Side-chain changes in a minibinder designed against GreA

The target was the transcription elongation factor GreA from Corynebacterium, with the sequence: MADNQTTWLTQESFDRLNDELNALKANRPALAAEINERREEGDLKENGGYHAAREQQGQEEARIAYLEELLDSATIGEAPQESGVALVGSVVHIYYDGDEDDKETFLIGTRGLESSNPDLETYSTDAPLGAALVGAKEGETREYKSPTGDTISVTLVKAEPYDPDRDVPRAEQ

The starting design was a 71-residue minibinder with the sequence: SNEEEELRDDMQILRSKLRRIVRRGRRRGDKLLERKIERFFERVKEFLENKYGFTEEELERVVRELMEIVQ

Structure prediction before any mutation:
């Protein structure tokens, strides 16, 4: 059972996205009226305004559908107010075993939460990697044991507050 | 539930380690990469069998899922 896999949003991001959704929905009648008015003009073949309005409607309806699903399934959590320390709600940039080319970026979270960006993996503070990084300052190296017994070092390059607004995809087309 | 959560945590780390092995080996042109991947799978199977009691069928399924990372 895929337990508690919900999208993590801050209250500020939720409110901003909800305001966007409401504005798009409030514009539906005006855009529909514009489309109908342009359709009643002659010669639709050369009516660039009609075609642009239909394209905008399609884009806005796709955005509405996306936002409704996102906001309906969201979990509200707080990100830390500071950067530079790896905390729950931090997006961390790390590299492994002293090799700056062996790098990853992920969100430190709690079990069952995921970021709004599917490419941003979340590691729980209950897992060895997340637990090793919690409290680390930029530049620090921490170690943890893999399940197969290897000791892995990880160096924190950057820790910044998770920002779901940056990570929410925008439908382009 | 407790054991399922622990297994998920363990598998997340194992997948991360496999991704690292593959990326580093490909980046460096490691001629022994395929052997290192096989050795990693052997250690993963031993771990899962010892800690979680995985059957041969379950171990084979895990290896197939991990092979997707290699591709």
């Amino acid at each position: 059972m895929a337990d508690n896999q919900t999208t993590w949003l801050t209250q500020e991001s939720f409110d901003r996205l909800n305001d966007e959704l409401n504005a798009l929905k409030a514009n539906r009648p005006a855009l529909a009226a514009e489309i109908n008015e342009r359709r009643e003009e002659g010669d639709l073949k050369e009516n660039g305004g009609y075609h642009a309005a239909r394209e905008q409607q399609g884009q806005e309806e796709a955005r509405i559908a996306y936002l409704e699903e996102l906001l309906d399934s969201a979990t509200i959590g707080e990100a830390p107010q500071e950067s530079g320390v790896a905390l729950v709600g931090s997006v961390v940039h790390i590299y492994y075993d002293g090799d700056e080319d062996d790098k990853e970026t992920f969100l430190i979270g709690t079990r069952g939460l995921e970021s709004s960006n599917p490419d941003l993996e979340t590691y729980s503070t209950d897992a060895p990697l997340g637990a090793a990084l919690v409290g680390a300052k930029e530049g620090e190296t921490r170690e943890y044991k893999s399940p197969t017994g290897d000791t892995i070092s990880v160096t924190l390059v950057k820790a910044e507050p998770y920002d779901p607004d940056r990570d929410v995809p925008r439908a382009e087309q | 539930s407790n054991e399922e959560e622990e297994l998920r945590d363990d598998m997340q780390i194992l997948r991360s380690k496999l991704r690292r092995i593959v990326r580093r080996g490909r980046r460096r042109g490691d001629k022994l990469l395929e052997r290192k991947i096989e050795r990693f799978f052997e250690r993963v199977k031993e771990f899962l069998e010892n800690k979680y009691g995985f059957t041969e069928e379950e171990l084979e399924r895990v290896v197939r899922e991990l092979m997707e990372i290699v591709q």

All structures and binding outcomes described here were computed, and none was measured.

The first variant carried R20H, in helix 1 of the binder, and its predicted effect was, in a word, unfavorable. Neither it nor the starting design could be placed reliably on the target, so no contacts explained the difference. The starting design remained the template, the best design so far and the basis for further changes.

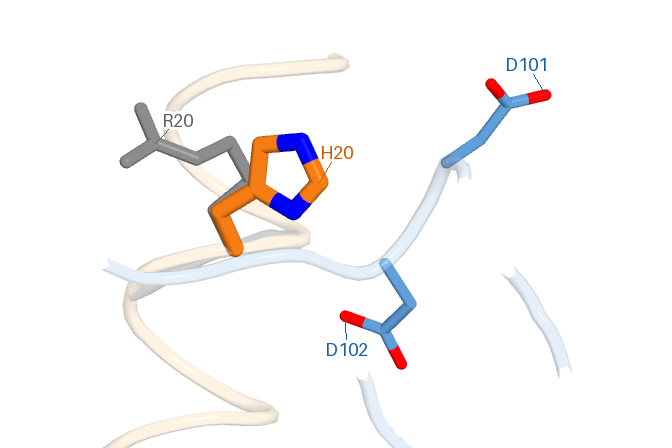
R20H near target D101 and D102, with the old binder laid onto the new pose; close-ups show the old side chain in gray, the new one in orange and target residues in blue. Here and below, any dashes link polar atoms that lie close in one sampled model; the text follows the consensus of the predictions, so the two can differ.

Within the same helix, R23V decreased the predicted affinity. It exchanged a long, charged side chain for a short, branched one, but the binding mode was still unresolved and the cause unclear.

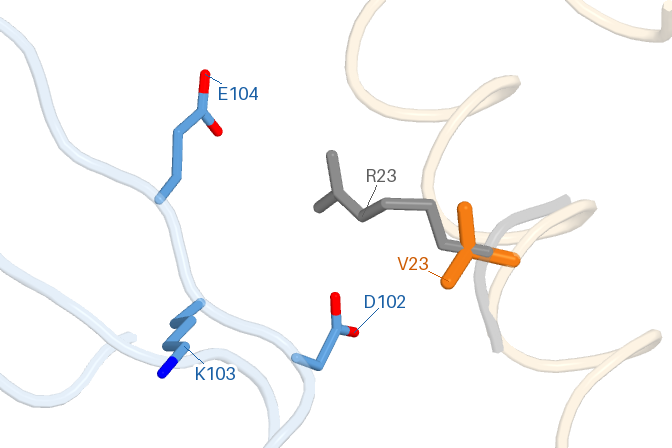
R23V with target D102, K103 and E104.

E5F+R20K, both in helix 1, made for a worse predicted binder. With the pose again uncertain, the loss could not be assigned to either change.

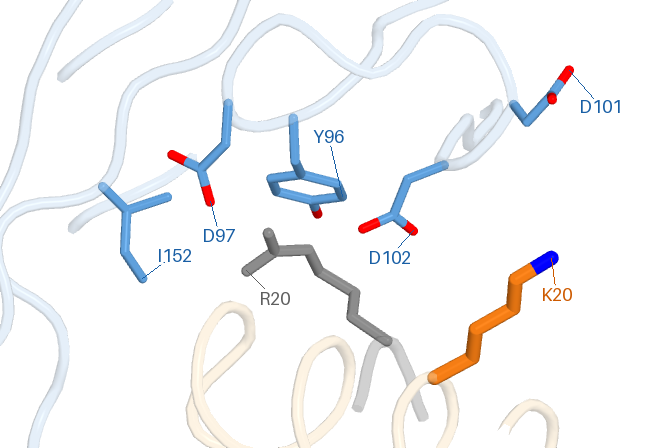
R20K with target Y96, D97, D101, D102 and I152.

With F47E in helix 2, the modeled hold on the target loosened. Replacing an aromatic ring with a carboxylate produced no dependable complex to interpret, and the template was retained.

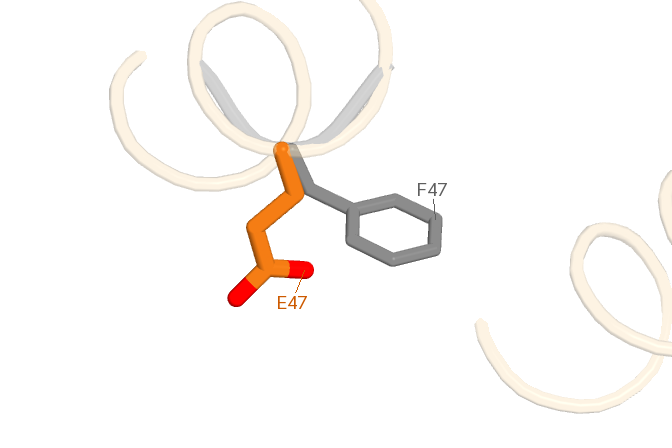
F47E, with the old binder laid onto the new pose and no target residue close enough to be drawn.

The next change was K17Q, in helix 1, and the outcome was a large improvement in predicted binding. The binder now adopted a well-defined pose, with Q17 hydrogen bonded to target S146, T148 and D150. A neutral amide can both donate and accept hydrogen bonds, which probably suited this cluster of hydroxyl and carboxylate groups better than lysine, a donor only. This variant became the template.

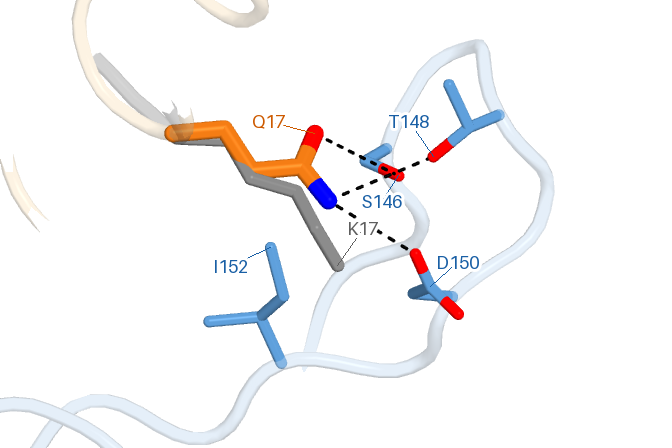
K17Q with target S146, T148, D150 and I152.

Modeling suggested that, upon S16L in helix 1, the binder gained affinity. Serine had formed a hydrogen bond to target E104, whereas leucine packed against both E104 and Y123. Binder R19 also gained a hydrogen bond to Y123, and binder R20 formed salt bridges with target D97 and D102. These gains apparently outweighed the loss of the serine bond and of the binder-to-target contacts from Q12 to the E121 surface, I13 to S146 and Q17 to D150. S16L was carried forward.

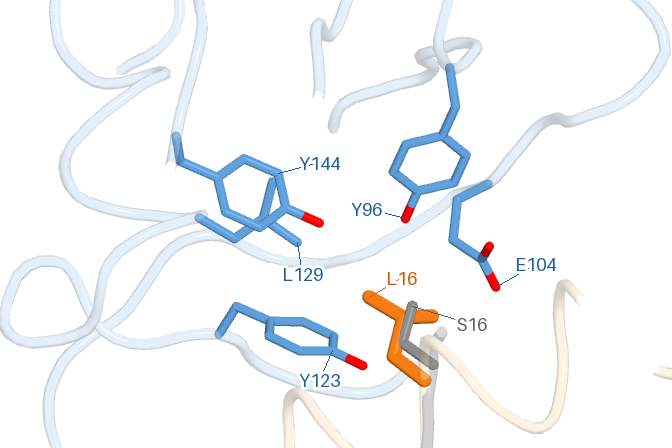
S16L with target Y96, E104, Y123, L129 and Y144.

For Q12N+F40L, the computed verdict was "worse". Binder Q12, in helix 1, had hydrogen bonded to target E121 and the backbone of T122 while resting on Y123. Asparagine, one methylene shorter, only grazed Y123. In helix 2, both F40 and L40 made marginal contact with target T148. Although binder Q17 recovered its bond to target D150, the pair was not kept.

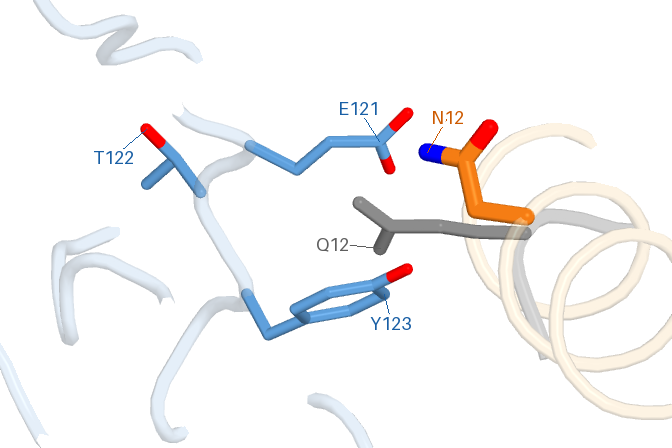
Q12N with target E121, T122 and Y123.

In helix 2, E42G did not appreciably alter the predicted affinity. Neither residue made a persistent contact with the target, which plausibly explained the tolerance, and the template stayed as it was.

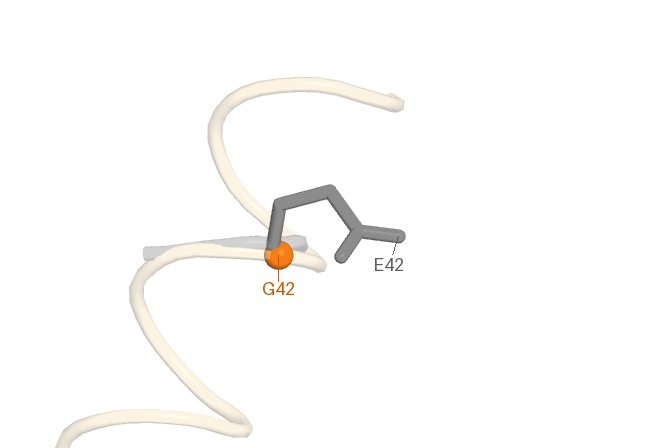
E42G, with no target residue close enough to be drawn.

F40L alone made for an essentially unchanged binder in the predictions and was not adopted. Leucine brushed target T148 as phenylalanine had, while binder I13 and Q17 regained contact with target S146 and D150, respectively. This pointed to Q12N as the likely source of the earlier decline, presumably because the shorter amide could not reach its partners.

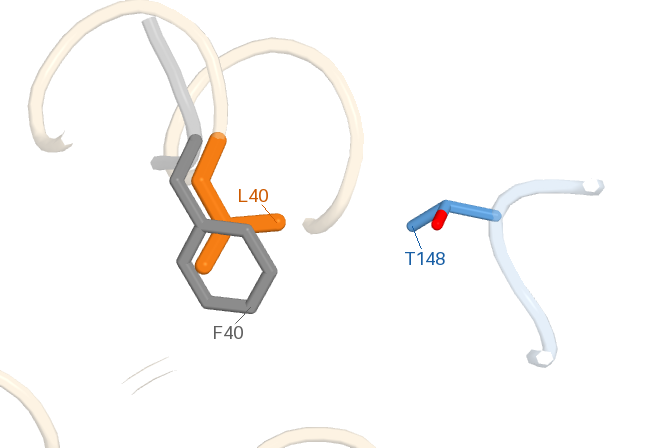
F40L with target T148.

With R20L, the binder's modeled grip held steady. Arginine had packed on target Y96 and formed salt bridges with D97 and D102; leucine gave up those bridges but lay against both Y96 and D102. Binder R23 also lost its bridge to D102, while binder I13 gained contact with target S146, and Q17 with D150 and I152. The added contacts may have offset the lost charge pairs. R20 was retained.

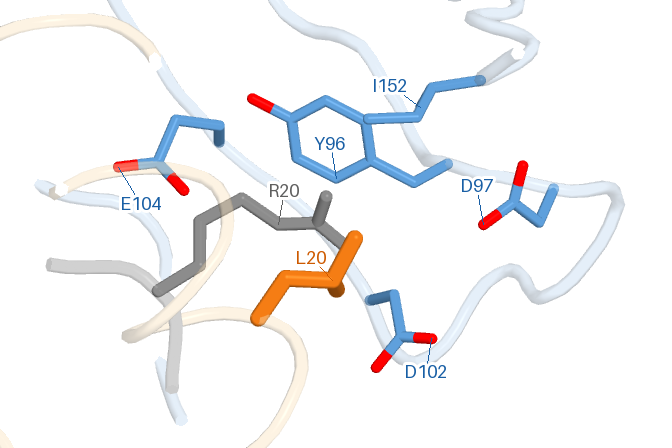
R20L with target Y96, D97, D102, E104 and I152.

The change E5Y was then made, with no real effect on predicted binding. Glutamate had both packed against target R111 and formed a salt bridge with it, and tyrosine preserved only the packing. That bridge, near the start of helix 1, therefore seemed dispensable, at least with a ring in its place. The template was unchanged.

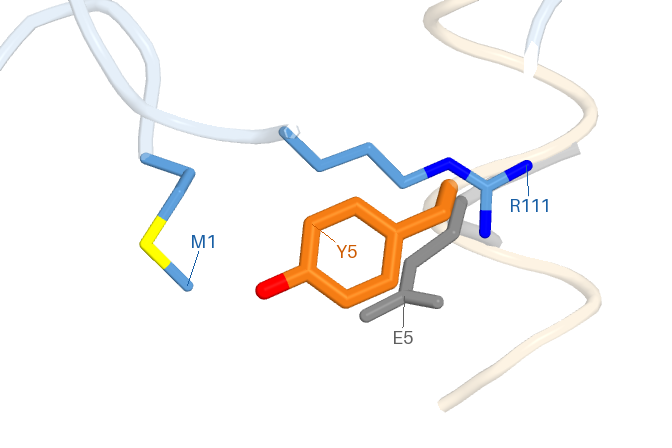
E5Y with target M1 and R111.

Upon I13L+R24K, both in helix 1, the models indicated a gain in affinity. L13 kept the contacts of isoleucine with target Y123, L129 and P147 and added P128, while K24 reproduced the packing and salt bridge of arginine at target D102. Binder Q17 traded its hydrogen bond to target S146 for one to D150. Leucine, which branches farther from the backbone, may have fitted the nonpolar patch better, but neither change was tested alone. Both entered the template.

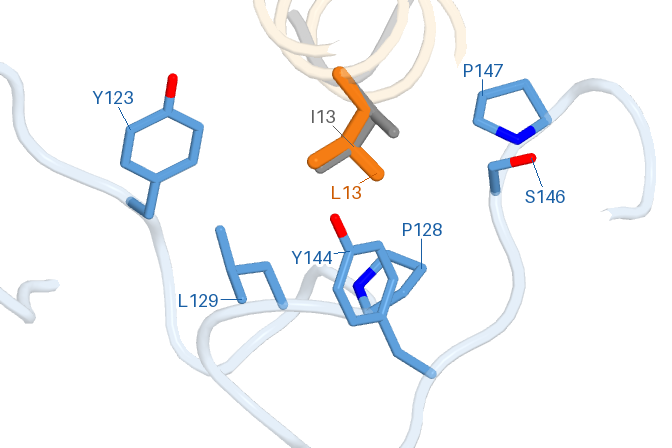
I13L with target Y123, P128, L129, Y144, S146 and P147.

The prediction for R20V could be summed up as a setback. Valine kept the packing on target Y96 but lacked the salt bridges to D97 and D102. Binder K24 also lost its bridge to D102, and binder R27 its hydrogen bond to the target D101 backbone. New contacts from binder L16 to target Y96, and from Q17 to S146 and I152, did not compensate. Because leucine had been tolerated here, albeit in an earlier template, the short reach of valine was a likelier explanation than lost charge alone. The change was discarded.

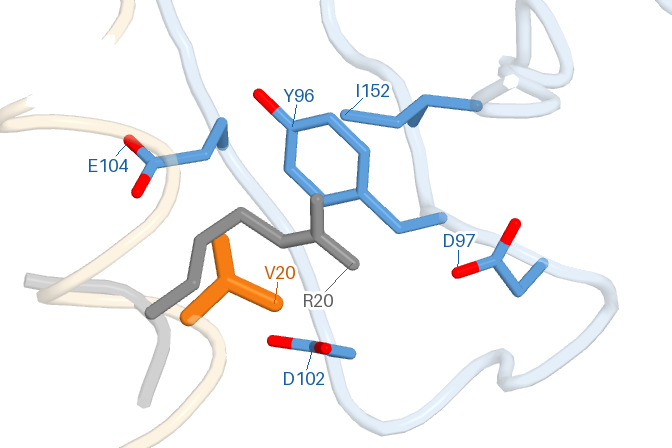
R20V with target Y96, D97, D102, E104 and I152.

Within helix 2, R43S left the computed affinity about the same. Serine still touched target T148 but lost the hydrogen bond to its backbone and the salt bridge with D150. These polar contacts apparently contributed little on balance, and the template was kept.

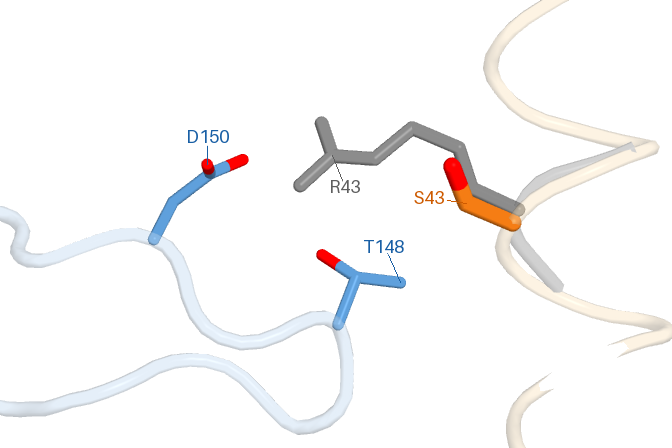
R43S with target T148 and D150.

Q12F+L16Y made for a far worse predicted binder. F12 still packed on target Y123 but could not form the hydrogen bonds of glutamine to E121 and the T122 backbone. Y16 retained contact with target E104 and packed against and hydrogen bonded to E121, but no longer lay on Y123. Binder R23 also lost its salt bridge with target D102. Two rings one helical turn apart may have crowded the surface around Y123, although their separate effects were unknown. The pair was rejected.

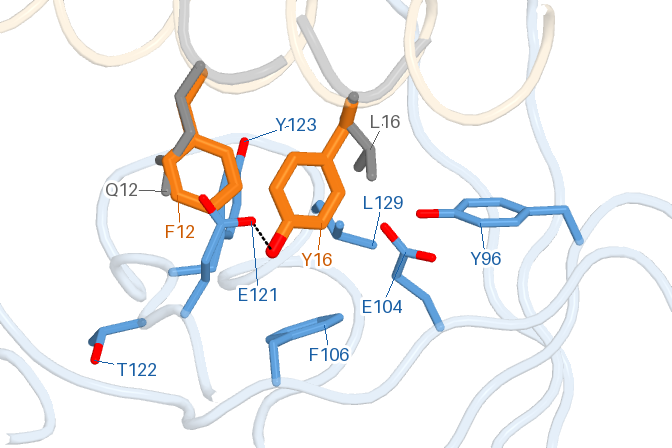
Q12F+L16Y with target Y96, E104, F106, E121, T122, Y123 and L129.

The best design overall combined I13L+S16L+Q17 from the K17Q change with R24K, and was predicted to bind far better than the starting design, through a confidently modeled interface. Its sequence was: SNEEEELRDDMQLLRLQLRRIVRKGRRRGDKLLERKIERFFERVKEFLENKYGFTEEELERVVRELMEIVQ

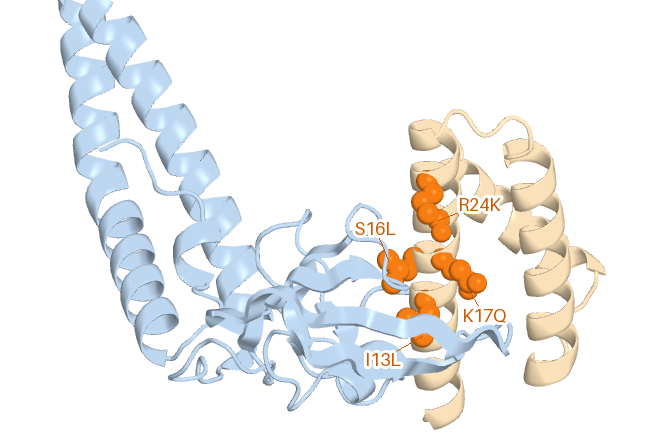
The whole final complex, with the target in pale blue, the binder in pale orange and the side chains that differ from the start as orange spheres.

Taken together, the predictions favored a binder whose first helix carried most of the interface. At its center they favored leucine at binder positions 13 and 16, covering target Y123, with L13 extending to P128, L129 and P147; binder D10, L14 and F47 also lay against P147. On either side they favored glutamine, at binder position 17 for the target loop around T148 and D150, and at position 12 for E121 and the T122 backbone.

The acidic target residues D97, D99, D102, E104 and E121 were met by binder R19, R20, R23, K24, R27 and R28, and target R111 by binder E5 and D9. Not every salt bridge appeared necessary, since tyrosine at binder position 5, leucine at 20 and serine at 43 were each tolerated, as were the changes at peripheral positions 40 and 42. The predictions argued against lysine at 17, a shortened amide at 12, valine at 20 and paired aromatic rings at 12 and 16. R20H, R23V, F47E and E5F+R20K were also disfavored, though only before a reliable pose had emerged.